Changes to an antibody Fv directed at a PepSY-like domain-containing protein from Vaginella massiliensis

Target sequence: MKLKNAILGFAIMLGANAFAQKTTVATSELPESARTFIVNNFGKNKIAHATKESKMGRLKEYKVYLNNGTKIEFDANGNWEEIDAKQKAVPNKIIPQKIVNHVKKAFPRAKIVKIERDRKGFDVELSNGLDLKFNPQADFLRIED

Starting Fv, with VH and VL each numbered sequentially: VH: QVQLQHSGGGLEQPGGSLRISCAASGFSVSSKDMSWVRQAPGKGLQWVSTIKSSRGRTHYADSVRGRFTVSRDTSKNMVYLQMNSLRVEDTALYYCVKVTSIGYFWGQGTLVTVSS VL: DIQMTQSPATLSVSPGETVTLSCRASQSILRYAAWYRHKAGQAPMILVSGLSGRQSGAPARFSGSGYGTEFTLTITSLQSEDFAVYYCLQDFDDPWTFGQGTKVEVK

All structures and binding effects described here are computed, not measured.

1. The first variant carries VL P95I. The proline, in CDR-L3, only grazes target Lys22. With this change, the predicted association with the target improves. Isoleucine makes no lasting contact, but the Fv shifts: VL Tyr32 meets target Tyr65 and VL Leu30 meets target Ala48, while VH Asp33 loses its salt bridge to target Lys114. Removing proline's backbone constraint may let the loop settle differently. The variant becomes the parent sequence.

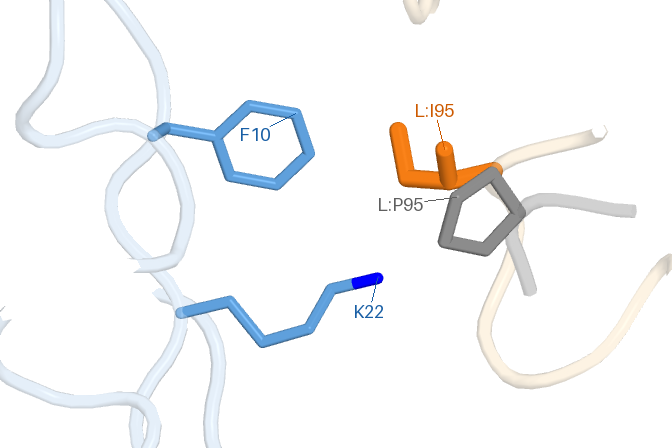
VL P95I near target Phe10 and Lys22, with the old side chain gray, the new one orange and target residues blue. These views use one predicted model apiece and draw its polar contacts as dashes; the description keeps to bonds found in a majority of the models.

2. VH F27Y and VL L30R are made together. VH Phe27, in CDR-H1, brushes target Glu144 and Asp145, and VL Leu30, in CDR-L1, rests against target Ala48. Computed against the parent sequence, the outcome is strongly negative for binding. No reliable placement emerges, so new contacts cannot be described. A long, charged arginine may suit the alanine contact poorly, but the two changes cannot be separated. Neither is kept.

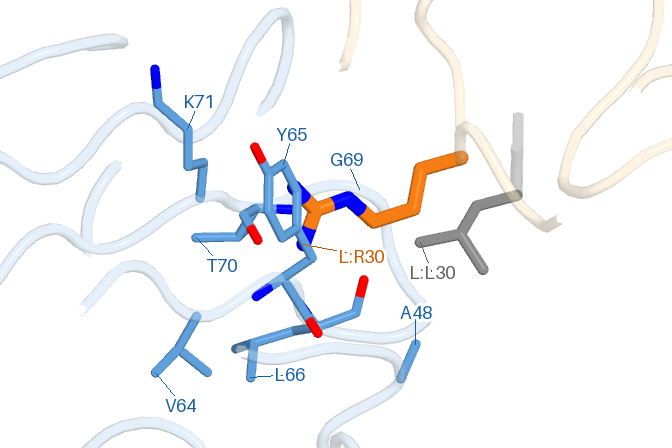
VL L30R, overlaid on the parent's pose, with target Ala48, Tyr65, Gly69 and neighboring residues.

3. This variant combines VH K52R and VL L51F. VH Lys52, in CDR-H2, lies near the like charges of target Lys63 and Lys71, and VL Leu51, in CDR-L2, lies against target Gly69 and Lys86. The variant likely ranks above the parent sequence as a binder. Arginine remains near the lysines but forms salt bridges with target Glu73 and Glu82, plausibly through its broader charged group. Phenylalanine keeps leucine's partners. This comparison cannot divide the credit, and both changes carry forward.

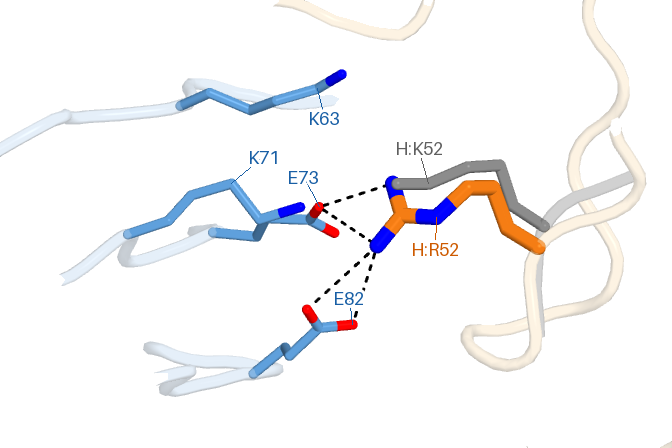
VH K52R with target Lys63, Lys71, Glu73 and Glu82.

4. VL A33F replaces a CDR-L1 alanine that has no persistent contact with the target. Predicted engagement of the target intensifies. The phenylalanine makes no such contact either, so the interface does not explain the gain, though an indirect effect on neighboring VL Tyr32 is conceivable. The change joins the parent sequence.

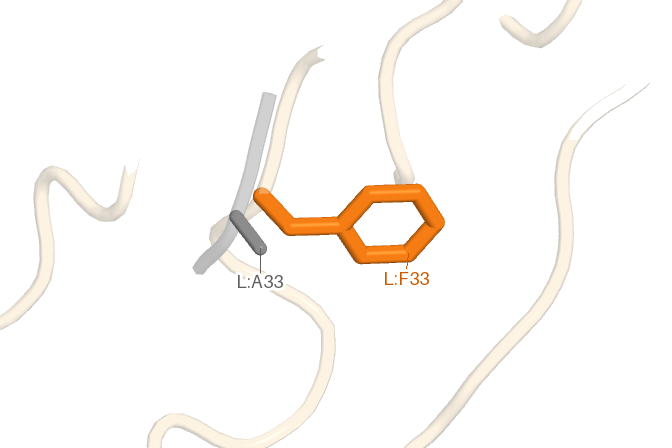
VL A33F, with no target residue close enough to be drawn.

5. VL D93T alters a CDR-L3 aspartate that forms salt bridges with target Lys22 and Lys63 and backbone hydrogen bonds with target Lys22 and Tyr65. Of the two, the parent sequence is predicted to be much the better binder. Threonine keeps only a contact with Tyr65, and the Fv shifts. A neutral side chain cannot pair with the lysines, which probably accounts for the loss. Aspartate stays.

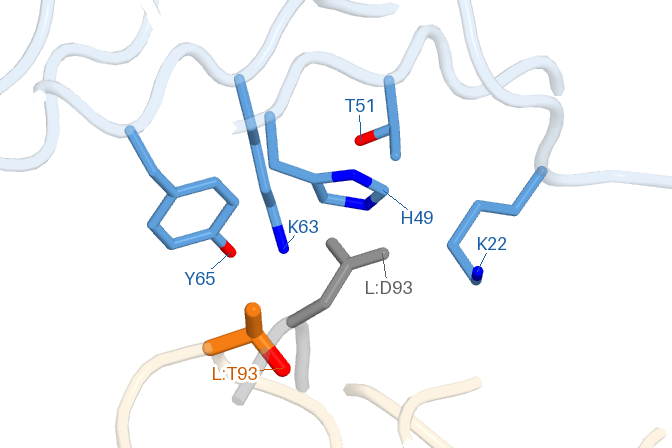
VL D93T with target Lys22, His49, Thr51, Lys63 and Tyr65.

6. Next door, VL D94N replaces an aspartate that forms a salt bridge with target Lys63 and sits near the like charge of target Glu61. The modelled complex binds less tightly than that of the parent sequence. Asparagine, similar in shape but uncharged, only skims target Lys63, Tyr65, Lys71 and Glu73. The salt bridge appears to be worth more than relief from the nearby repulsion, and the change is dropped.

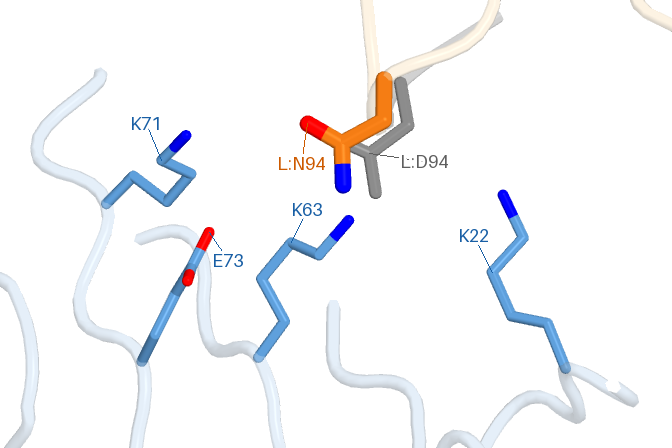
VL D94N with target Lys22, Lys63, Lys71 and Glu73.

7. VH S28R changes a CDR-H1 serine in slight contact with target Glu144. The predicted association seems to hold at about the same level. Arginine lies more fully against Glu144 but forms no salt bridge, suggesting that an opposite charge adds little merely by being close. The parent sequence stands.

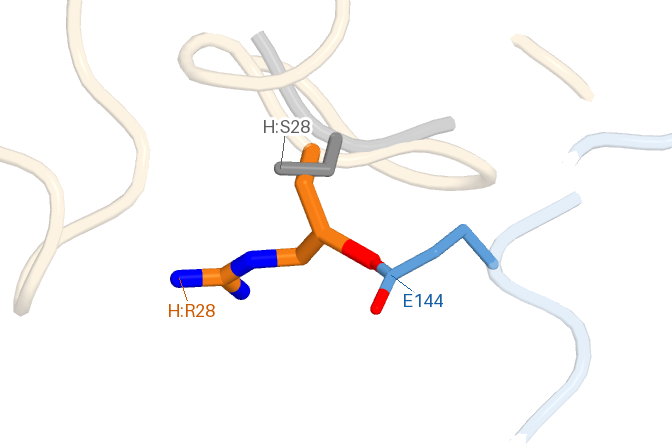
VH S28R with target Glu144.

8. VL F51L restores the starting residue where phenylalanine covers target Gly69 and Lys86. The computed outcome is strongly negative for binding. Leucine reaches the same partners, but VL Tyr32 loses its close fit against target Gly69, and VL Tyr67 loses a hydrogen bond to the backbone of target Asn67. A flat ring may fit better over glycine and help seat the neighboring residues. Here position 51 is isolated, showing that phenylalanine matters in its own right, and it is retained.

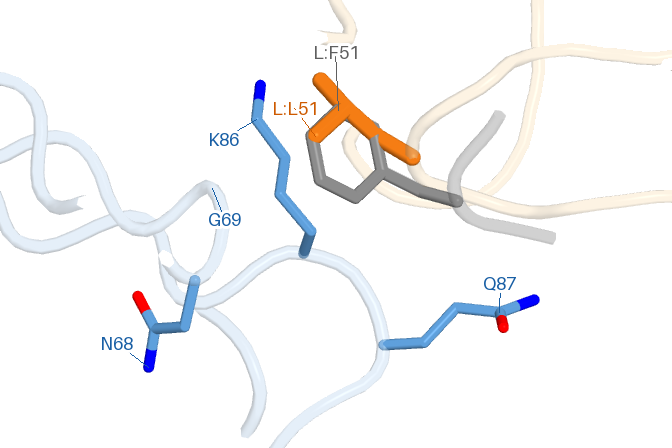
VL F51L with target Asn68, Gly69, Lys86 and Gln87.

9. VH K32R is paired with VH T100S. VH Lys32, in CDR-H1, forms salt bridges with target Glu125 and Asp131, while VH Thr100, in CDR-H3, grazes Glu125. The variant likely ranks above the parent sequence as a binder. Arginine preserves the bridges and fits more closely against Glu125, despite nearing target Lys114. Serine still only grazes Glu125, but adjacent VH Ser101 now nestles against it. A closer fit around this glutamate may explain the gain, though either change could be responsible. Both carry forward.

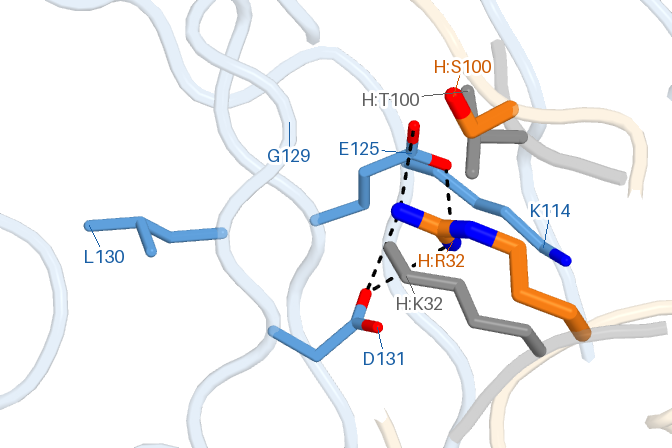
VH K32R and T100S with target Lys114, Glu125, Gly129, Leu130 and Asp131.

10. VL Y32L replaces a CDR-L1 tyrosine that lies against target Tyr65, Gly69 and Lys86 and hydrogen-bonds to the Gly69 backbone. Predicted engagement of the target wanes sharply. Leucine reaches only Tyr65. It is shorter and has neither ring nor hydroxyl, so it probably cannot span this patch. Tyrosine stays.

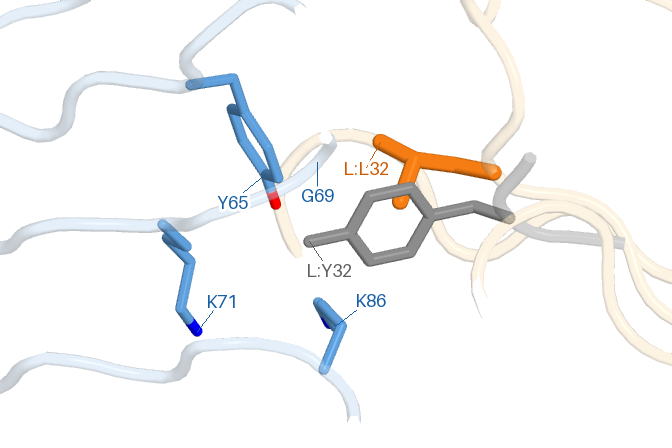
VL Y32L with target Tyr65, Gly69, Lys71 and Lys86.

11. This variant has VH H59G and VL D93Y. VH His59, in CDR-H2, lightly contacts target Glu53, and VL Asp93 holds target Lys22, His49, Lys63 and Tyr65. Of the two sequences, the parent is the far better predicted binder. Glycine makes no lasting contact. Tyrosine hydrogen-bonds to His49 and lies against it and Tyr65, but the salt bridges disappear. This agrees with D93T in suggesting a need for negative charge, although the glycine may also contribute. Both changes are discarded.

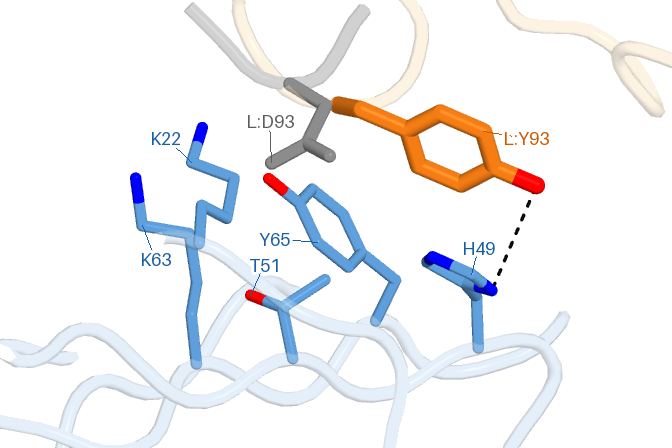
VL D93Y with target Lys22, His49, Thr51, Lys63 and Tyr65.

12. VL F51I again replaces the ring over target Gly69 and Lys86. The modelled complex binds much less tightly than that of the parent sequence. Isoleucine touches Lys86 but not Gly69, and salt bridges from CDR-H2 rearrange. As with leucine, a branched aliphatic side chain seems a poor substitute for a flat face. The parent sequence is unchanged.

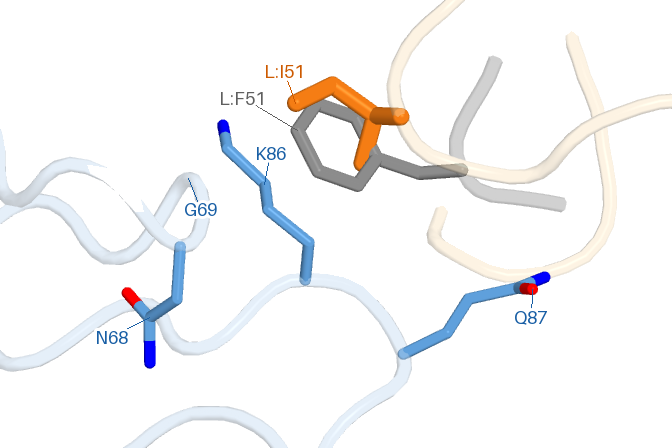
VL F51I with target Asn68, Gly69, Lys86 and Gln87.

13. VH R52K is combined with VL F51M. VH Arg52 now forms salt bridges with target Glu53, Glu61 and Glu73, and VL Phe51 covers target Gly69 and Lys86. The predicted association deteriorates greatly. Lysine loses those bridges while remaining near target Lys71, and methionine keeps the phenylalanine's partners without supplying a ring. Either change could be costly, and neither is kept.

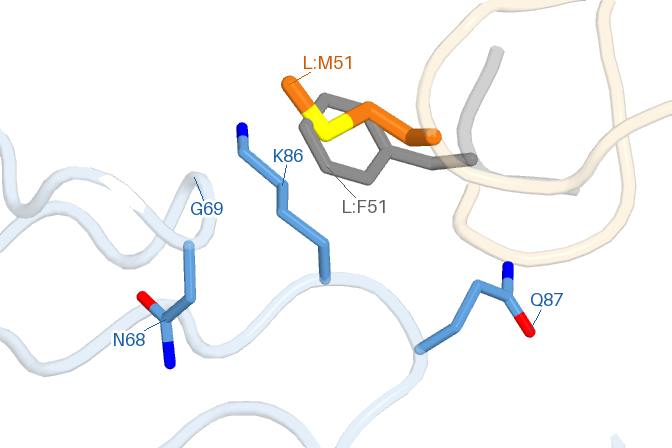
VL F51M with target Asn68, Gly69, Lys86 and Gln87.

14. VH S53G accompanies VL F51Y. VH Ser53, in CDR-H2, hydrogen-bonds to target Lys114 and Glu116, and VL Phe51 rests against target Gly69 and Lys86. Computed against the parent sequence, the outcome is roughly flat for binding. Glycine gives up those hydrogen bonds, although the VH Ser54 backbone gains one to Glu116. Tyrosine keeps the ring contacts. This fits an aromatic preference at VL 51, though opposing effects of the two changes could cancel. The parent sequence stands.

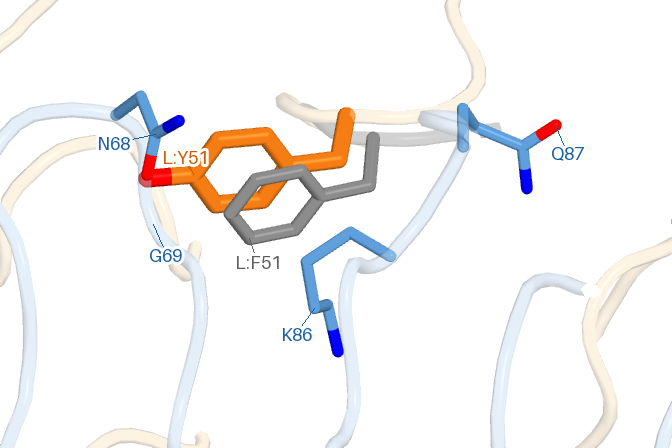
VL F51Y with target Asn68, Gly69, Lys86 and Gln87.

The best design is variant 9, which carries VH K32R, K52R and T100S with VL A33F, L51F and P95I. Its modelled interface is confident, and it is predicted to bind far better than the starting Fv.

Final sequence: VH: QVQLQHSGGGLEQPGGSLRISCAASGFSVSSRDMSWVRQAPGKGLQWVSTIRSSRGRTHYADSVRGRFTVSRDTSKNMVYLQMNSLRVEDTALYYCVKVSSIGYFWGQGTLVTVSS VL: DIQMTQSPATLSVSPGETVTLSCRASQSILRYFAWYRHKAGQAPMILVSGFSGRQSGAPARFSGSGYGTEFTLTITSLQSEDFAVYYCLQDFDDIWTFGQGTKVEVK

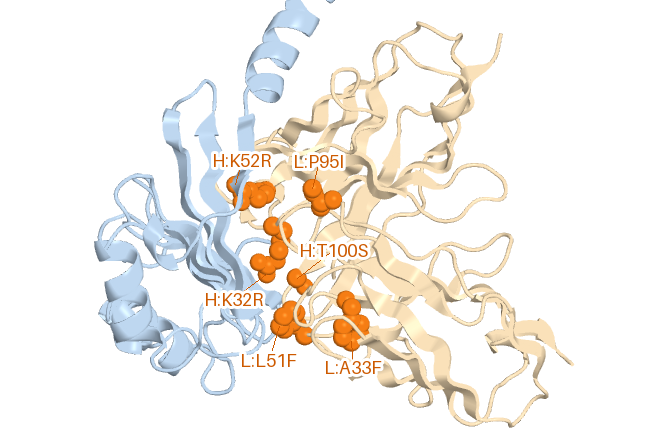
The whole final complex, with the target pale blue, the Fv pale orange and side chains that differ from the start as orange spheres.

The predictions favor aromatic side chains over the target's Tyr65, Gly69 and Lys86 patch: tyrosine at VL 32, and phenylalanine or perhaps tyrosine at VL 51. They favor aspartates at VL 93 and 94, facing target Lys22 and Lys63, with position 93 the more sensitive. Away from the direct contacts, they favor phenylalanine at VL 33 and isoleucine at VL 95.

In VH, the predictions favor arginine at 52, facing target Glu53, Glu61 and Glu73, and at 32, facing target Glu125 and Asp131 alongside VH Ser100. These preferences are less certain because each is tested only with another change. Arginine at VH 28 offers no predicted advantage. The changes to avoid are aliphatic replacements for the rings at VL 32 and 51, loss of negative charge at VL 93 or 94, and the pairing of VH F27Y with VL L30R.